Student: Our target is a bacterial protein with a gamma-glutamylcyclotransferase AIG2-like domain. The site spans several helices and nearby strands and loops, mixing charged side chains with tyrosines, histidines and glycines.

The target sequence is MSEQWYFAYGSNLDAQQMGHRTVDFKEARRARLQGYRLTFNKRGNDGTGKANIVRDPSGVVWGVAYLCSSDRLERMDRYEGIPGGHYRRQQVQVRSDEGEVIEAMTYVAGDSFIDDSLIPSEGYLQGILKGAREHGLPPDYIHQIEAMGLGG

The starting design, a 68-residue minibinder, is SERERKIIKYEEDIAEFREYLAELKAQIDALEAAGDPEDANELAFLKDDYQETKVHLKDVIALLKAAQ

Backbone model:
Amino acid sequence: MSEQWYFAYGSNLDAQQMGHRTVDFKEARRARLQGYRLTFNKRGNDGTGKANIVRDPSGVVWGVAYLCSSDRLERMDRYEGIPGGHYRRQQVQVRSDEGEVIEAMTYVAGDSFIDDSLIPSEGYLQGILKGAREHGLPPDYIHQIEAMGLGG
Amino acid sequence: SERERKIIKYEEDIAEFREYLAELKAQIDALEAAGDPEDANELAFLKDDYQETKVHLKDVIALLKAAQ
Repeated sequence: MSEQWYFAYGSNLDAQQMGHRTVDFKEARRARLQGYRLTFNKRGNDGTGKANIVRDPSGVVWGVAYLCSSDRLERMDRYEGIPGGHYRRQQVQVRSDEGEVIEAMTYVAGDSFIDDSLIPSEGYLQGILKGAREHGLPPDYIHQIEAMGLGG
Repeated sequence: SERERKIIKYEEDIAEFREYLAELKAQIDALEAAGDPEDANELAFLKDDYQETKVHLKDVIALLKAAQ
């Protein structure tokens, strides 16, 4: 059974959602992705913004790298709306707290779902913040996410 | 055949989505029945997941129909 690292930066930071989707993982490591920034420009079904990452040479995205079986990540593809083009897989290099480079896949918004005018709903944002706090992501990063919910 | 394999996979995906939606619905119903204001963010998060999952199920149903 093949294994692959999955870098989560959005709602899948929430352990309850990960478990609810029955995605098992063997390891979880706090990690960062340099050269990108977090945004909420993926259009949700309700017209609100969902999490995405975009290139930004000075930016960093914090999250969790999960070591998962390929079967489980194929299941996650369905929940990320891959068949409908909502998100697509992308390969990235993330760094653990110890500085080790991890080759991982992540999800980025499909081009037809990008809308830079959107903001996240409060409930969605609070779910991401819950996951971010559970994993101990940096306080300054958490504050940046909180500010995005205020339109800023 | 490749077509037959796709159909079986789409049918399995649809069944899994329907199970997941039923589980989310049960959780949403339980939180709504309890009526605890401290659950407001969790309830909203589950409702969002429920609605987004319905959209993704609809996409797979369309793929199954096209493969048939």

How should I read the results of mutating this binder?

Tutor: Every structure and binding outcome here is a computed prediction, not a measurement. The binder meets the target through its first and second helices. Each variant is made from the current lead, the best design so far, and compared with it.

Student: If we change lysine 9 to aspartate and phenylalanine 45 to glycine, do we lose affinity?

Tutor: Yes, predicted affinity falls sharply, so the starting design remains the current lead. Phe45, on the second helix, rests against the target's Ser11, Asp14, Gln17, Tyr124 and Gly127, and glycine gives all that up. On the first helix, replacing Lys9 removes a positive charge near target Arg78, and Asp9 finds no lasting partner. The missing ring is the likelier cause, though the mutations are not separated.

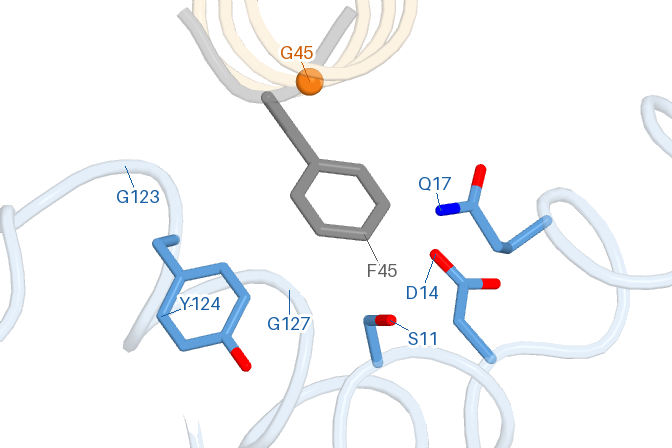
Phenylalanine 45 to glycine, with the old side chain gray, the new residue orange, and target residues including Asp14, Gln17 and Tyr124 blue. Each close-up shows one of several predicted models, with close polar atoms joined by dashes; the text follows the consensus of the predictions, so the two can differ.

Student: What do aspartate 49 to glutamine and leucine 63 to glutamate do to complex formation?

Tutor: Complex formation is predicted to be disfavoured, and neither is kept. Both sit on the second helix. Asp49 forms a salt bridge with target Arg21 and a hydrogen bond with target Gln17. Glutamine still touches the latter and hydrogen-bonds to the arginine, but has no charge to pair with it. Glu63 lies against target Pro83 as leucine does, putting a charge beside a nonpolar ring. Either change could be costly.

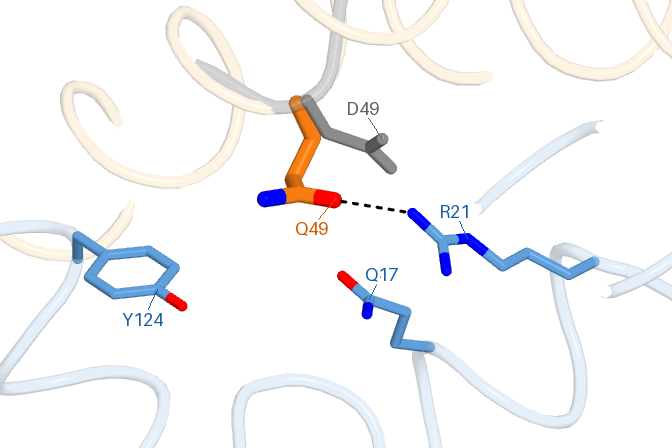
Aspartate 49 to glutamine, with target Gln17, Arg21 and Tyr124.

Student: Is aspartate 49 to histidine, on its own, enhancing, neutral or detrimental for affinity?

Tutor: Detrimental, by prediction, so Asp49 stays. Histidine keeps neither the hydrogen bond to target Gln17 nor the salt bridge to target Arg21. Both replacements at this position remove a negative charge, which suggests that the arginine prefers a carboxylate opposite it.

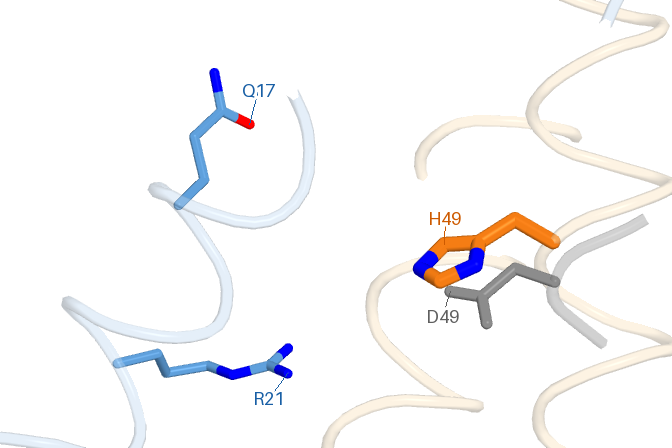
Aspartate 49 to histidine, with target Gln17 and Arg21.

Student: Is the glutamine 51 to glycine variant likely to gain or lose affinity?

Tutor: It is predicted to gain affinity, and becomes the current lead. This second-helix position only grazes target Asn45, before and after. The contacts don't explain the gain, and glycine usually makes a helix less stable, so I would draw no general rule from it.

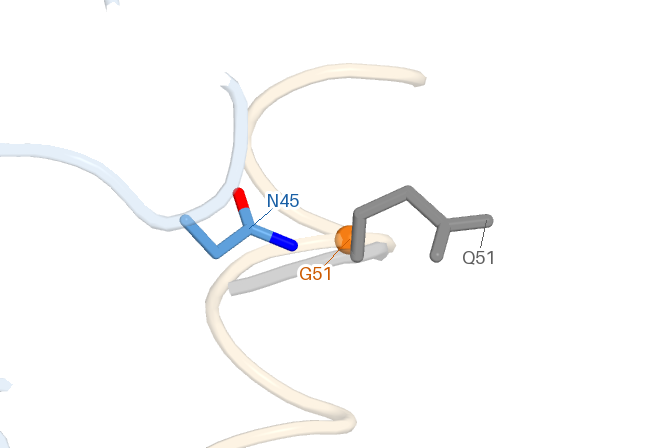
Glutamine 51 to glycine, with target Asn45.

Student: Is the binder worse than the current lead after phenylalanine 17 to methionine and glutamate 52 to tyrosine?

Tutor: Yes, it is predicted to bind far worse, and both mutations are dropped. On the first helix, Met17 keeps the phenylalanine's contacts with target Arg78 and Tyr79. On the second, Glu52 fits against the target's Gly44, Asn45 and Lys50 and hydrogen-bonds to that asparagine's backbone. Tyrosine trades this for a hydrogen bond to target Lys42. Its bulk may suit the spot poorly, but losing the flat ring at position 17 could also matter.

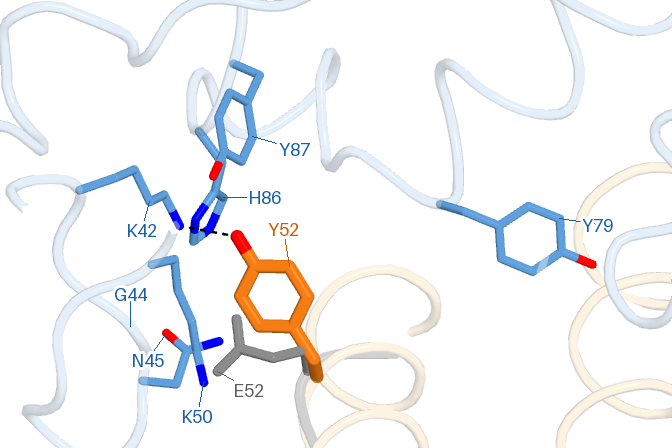
Glutamate 52 to tyrosine, with target residues including Lys42, Gly44, Asn45 and Lys50.

Student: If we change tyrosine 20 to leucine and aspartate 48 to tyrosine, do we lose affinity?

Tutor: No, predicted affinity is about the same, and the current lead stands. Tyr20, on the first helix, lies against the target's His20, Arg21 and Tyr79 and hydrogen-bonds to the arginine; leucine retains only the tyrosine contact. On the second helix, Tyr48 loses the aspartate's salt bridge to target Lys50, but also the like-charge pairing with target Asp46. The binder shifts, bringing its Asp13 and Phe17 onto target Pro83 and its Glu23 into a salt bridge with target Arg75. These new contacts may offset the losses.

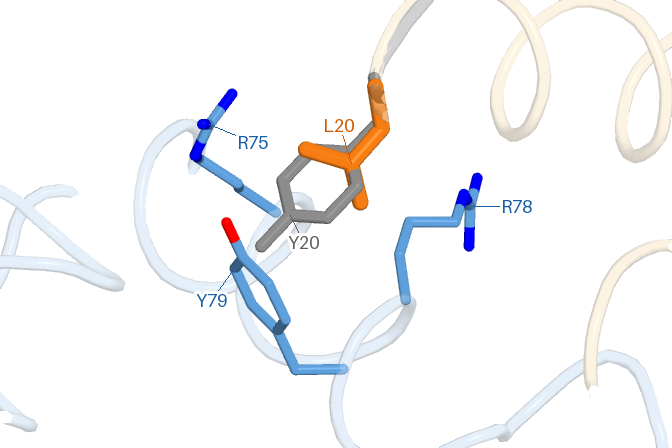
Tyrosine 20 to leucine, with the old binder overlaid on the new pose beside target Arg75, Arg78 and Tyr79.

Student: What is the prediction for complex formation with glutamate 23 to leucine and histidine 56 to tyrosine?

Tutor: It is predicted to be favoured, and this variant becomes the current lead. On the first helix, Glu23 hardly reaches target His20, whereas leucine settles against it. On the second, Tyr56 keeps the histidine's contacts with the target's Tyr79, Gly81 and His86 and also meets its Glu80. Both mutations plausibly improve packing, so neither gets sole credit.

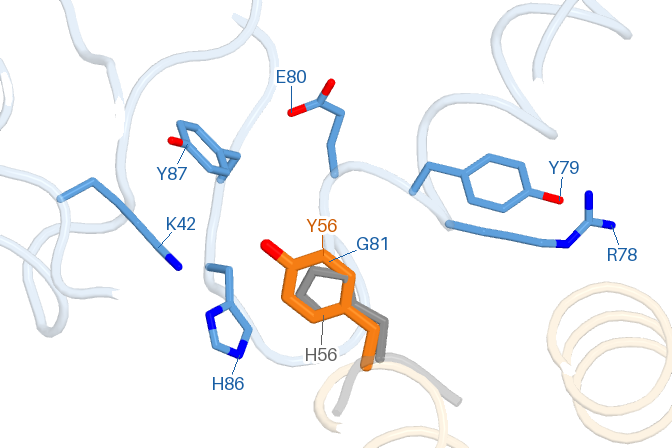
Histidine 56 to tyrosine, with target residues including Tyr79, Glu80, Gly81 and His86.

Student: How would you classify asparagine 41 to tyrosine: enhancing, neutral or detrimental?

Tutor: Neutral for predicted affinity, so it is not carried forward. Asn41, early in the second helix, touches target Gln126. Tyrosine keeps that contact and adds packing and a hydrogen bond with target Glu122. An extra hydrogen bond need not help, perhaps because it only replaces one made with water.

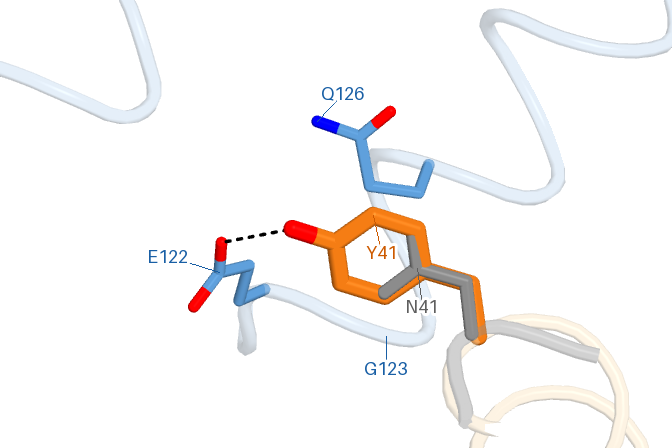
Asparagine 41 to tyrosine, with target Glu122, Gly123 and Gln126.

Student: Would a variant with glutamine 27 to serine and asparagine 41 to arginine gain or lose affinity?

Tutor: It is expected to lose a great deal, and is set aside. Gln27, on the first helix, brushes target Gln16 and His20, while serine makes no lasting contact. Arg41 still touches target Gln126, and elsewhere the binder's Glu52 leaves target Gly44. These small changes don't readily explain so large a loss.

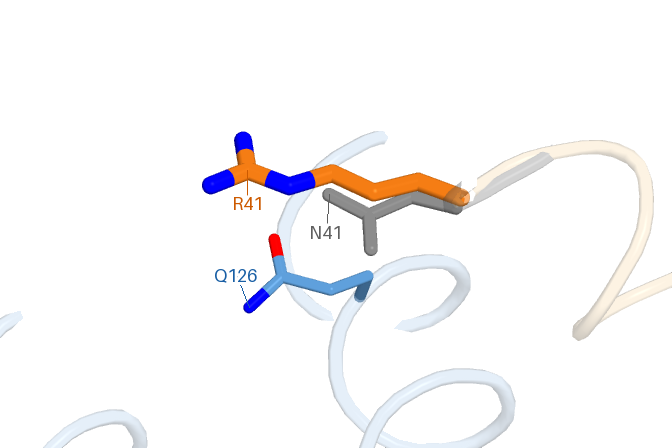
Asparagine 41 to arginine, with target Gln126.

Student: Is the binder worse after aspartate 36 to asparagine and asparagine 41 to tyrosine?

Tutor: No, it is predicted to bind about the same, and the current lead stays. Position 36 sits in a binder loop, where neither residue engages the target. Tyr41 again reaches target Glu122 as well as Gln126, with no evident benefit.

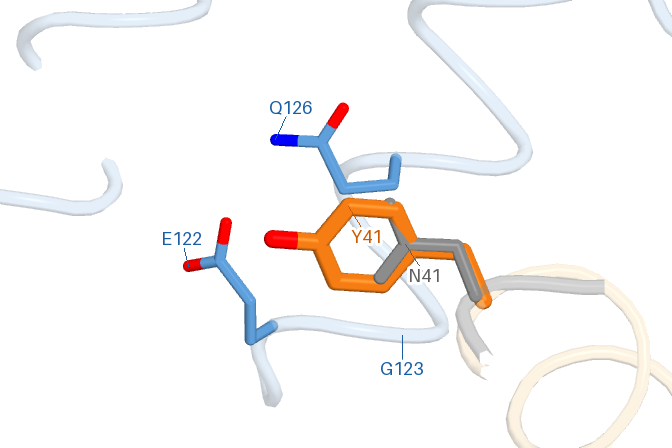
Asparagine 41 to tyrosine, beside target Glu122, Gly123 and Gln126.

Student: If we change tyrosine 20 to phenylalanine, do we lose affinity?

Tutor: Yes, predicted affinity falls steeply, so Tyr20 stays. The ring still meets the target's His20, Arg21 and Tyr79, but without the hydroxyl its hydrogen bond to the arginine is gone. Some packing elsewhere goes too, including that of binder Asp48 on target Tyr124. The hydroxyl appears important in this pose. The earlier leucine variant manages without it, but that one carries another mutation and sits differently.

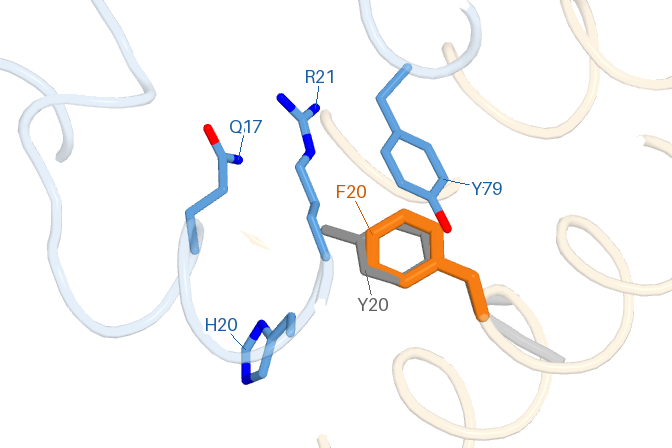
Tyrosine 20 to phenylalanine, with target Gln17, His20, Arg21 and Tyr79.

Student: How does leucine 63 to tryptophan affect complex formation?

Tutor: It is predicted to leave it essentially unaffected, so Leu63 remains. Near the end of the second helix, the larger ring keeps the contact with target Pro83 and extends to target Gly84. Meanwhile the binder's Asp59 loses touch with that glycine and with target His86, so gains and losses may cancel.

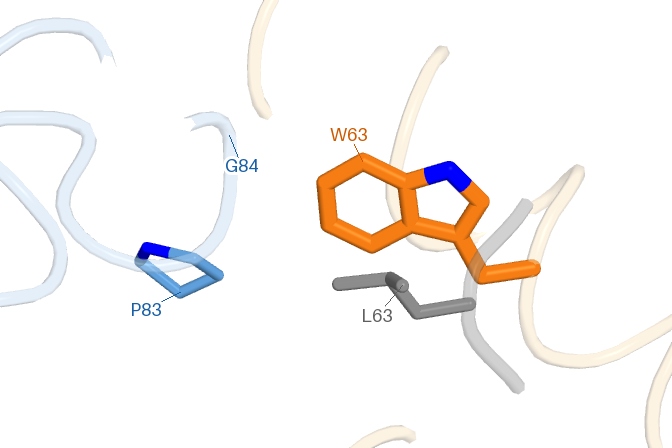
Leucine 63 to tryptophan, with target Pro83 and Gly84.

Student: Taken together, are aspartate 13 to asparagine and aspartate 59 to glutamate enhancing, neutral or detrimental?

Tutor: Enhancing, in the prediction, and both join the current lead. On the first helix, Asn13 rests against target Arg78 where aspartate forms a salt bridge, and the binder's Glu12 takes over that charge pairing. On the second, Glu59 keeps the hydrogen bond to target His86 and packs against it instead of target Gly84. The longer reach may suit the histidine, though either mutation could account for the gain.

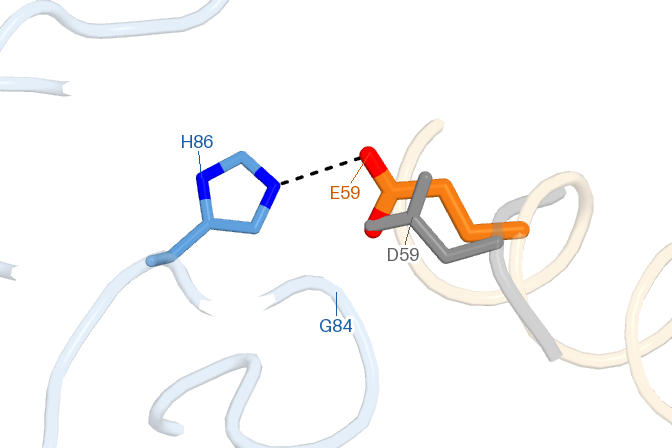
Aspartate 59 to glutamate, with target Gly84 and His86.

Student: Is a variant with aspartate 48 to serine and leucine 63 to tryptophan likely to gain or lose affinity?

Tutor: It is predicted to lose affinity, and is not kept. Ser48 offers target Lys50 a hydrogen bond in place of a salt bridge and no longer rests on target Tyr124. Trp63 again covers target Pro83 and Gly84. Since tryptophan alone is neutral in the previous lead, serine is the likelier cause, even though it removes a negative charge near target Asp46.

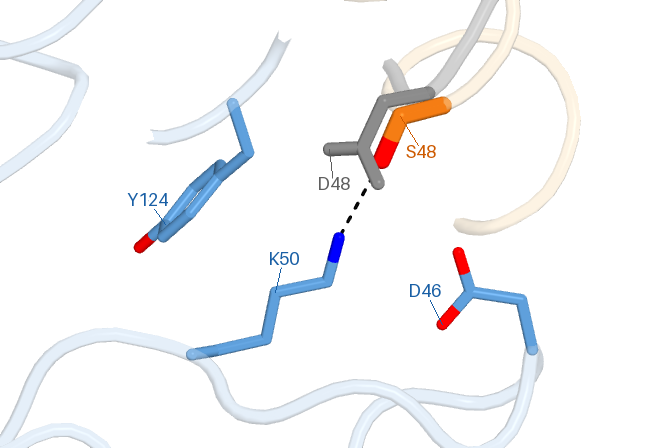
Aspartate 48 to serine, with target Asp46, Lys50 and Tyr124.

Student: Is the binder worse after asparagine 41 to tyrosine and glutamate 42 to glutamine?

Tutor: No, modelled binding is about the same, and neither is adopted. Tyr41 once more adds target Glu122 to its contact with target Gln126. Its neighbour Gln42 skims target Gln16, as glutamate does, and comes just within reach of target Lys130. Added contacts here seem to offer little.

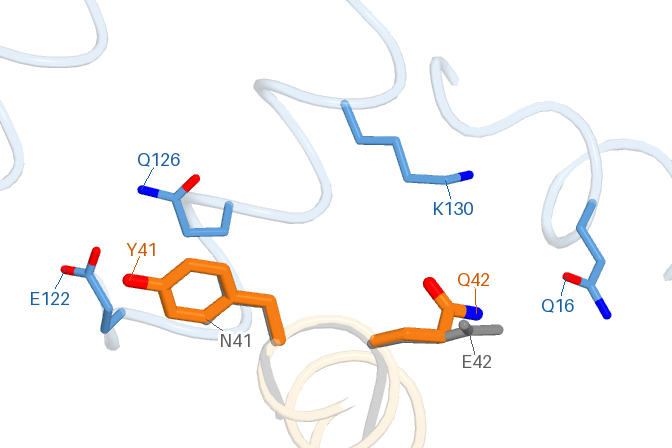
Asparagine 41 to tyrosine and glutamate 42 to glutamine, with target Gln16, Glu122, Gln126 and Lys130.

Student: If we change alanine 44 to glycine and leucine 63 to tryptophan, do we lose affinity?

Tutor: No, predicted affinity holds, and the current lead is unchanged. Position 44, on the second helix, makes only glancing contact with target Gly123 either way. Trp63 spreads from target Pro83 onto Gly84, while binder Glu59 stops packing against target His86. Again the extra bulk brings no apparent advantage.

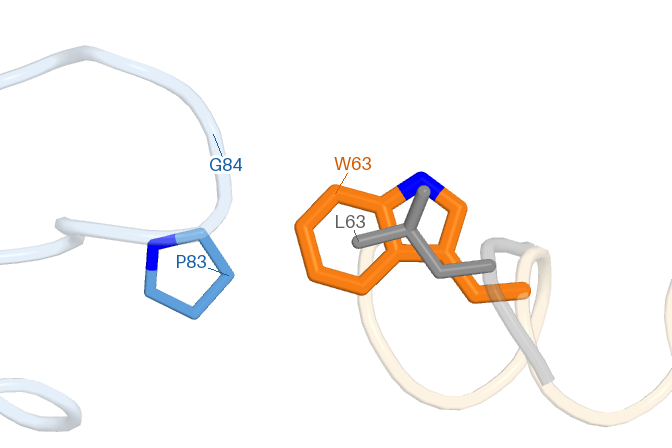
Leucine 63 to tryptophan, beside target Pro83 and Gly84.

Student: Should lysine 25 to glutamine gain or lose affinity?

Tutor: Likely neither; affinity is expected to hold, and Lys25 stays. Neither side chain at this first-helix position makes lasting contact with the target, which fits the result.

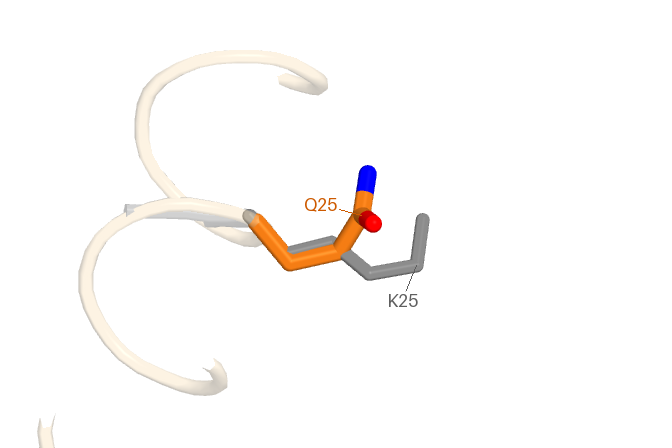
Lysine 25 to glutamine, with no target residue near enough to be drawn.

Student: Is the binder worse than the current lead after phenylalanine 17 to valine?

Tutor: Yes, it is predicted to bind far worse, so Phe17 stays. Its ring lies against target Arg78 and Tyr79, whereas the short, branched valine only grazes target His20 and Tyr79. The binder shifts, and its Glu12, Asn13 and Glu16 lose their hold on target Arg78. The ring probably helps seat this stretch of the first helix.

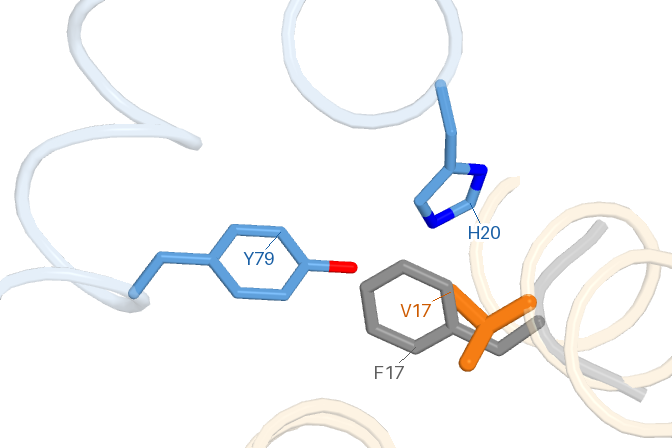
Phenylalanine 17 to valine, with the old binder overlaid on the new pose beside target His20 and Tyr79.

Student: Which design is best overall?

Tutor: The one carrying glutamine 51 to glycine, glutamate 23 to leucine, histidine 56 to tyrosine, aspartate 13 to asparagine and aspartate 59 to glutamate. It is predicted to bind far better than the starting design, and its interface is modelled with confidence.

Its sequence is SERERKIIKYEENIAEFREYLALLKAQIDALEAAGDPEDANELAFLKDDYGETKVYLKEVIALLKAAQ

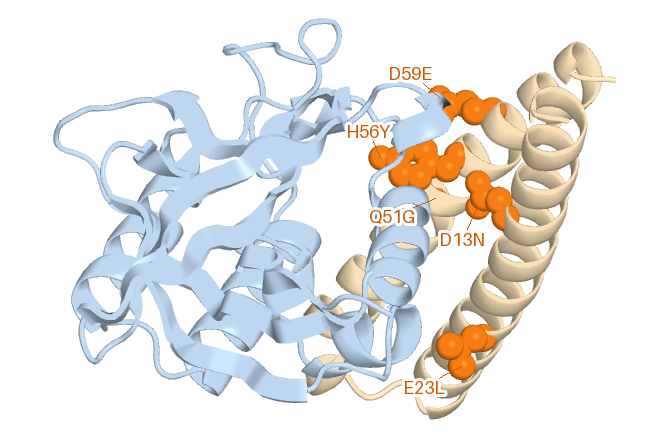
The whole final complex, with the target pale blue, the binder pale orange and the side chains that differ from the start as orange spheres.

Student: So what does this target want from a binder?

Tutor: On the first helix, the predictions favour Phe17 against target Arg78 and Tyr79, and Tyr20 with its hydroxyl bonded to target Arg21. On the second, they favour a carboxylate at position 49 for target Arg21. Paired mutations suggest, less firmly, keeping the Phe45 ring against target Tyr124 and Gly127, Asp48 for target Lys50, and Glu52 for the backbone of target Asn45.

They also favour nonpolar Leu23 by target His20 together with aromatic Tyr56 by target Tyr79 and Glu80, and neutral Asn13 by target Arg78 together with Glu59 reaching target His86. Gly51 helps for no evident reason. Larger rings at binder positions 41 and 63 add contact without predicted benefit. The predictions argue against pairing Ser27 with Arg41 and, in this pose, against swapping the interface rings for small side chains, removing the Tyr20 hydroxyl, or neutralising the acids that face target Arg21 and Lys50.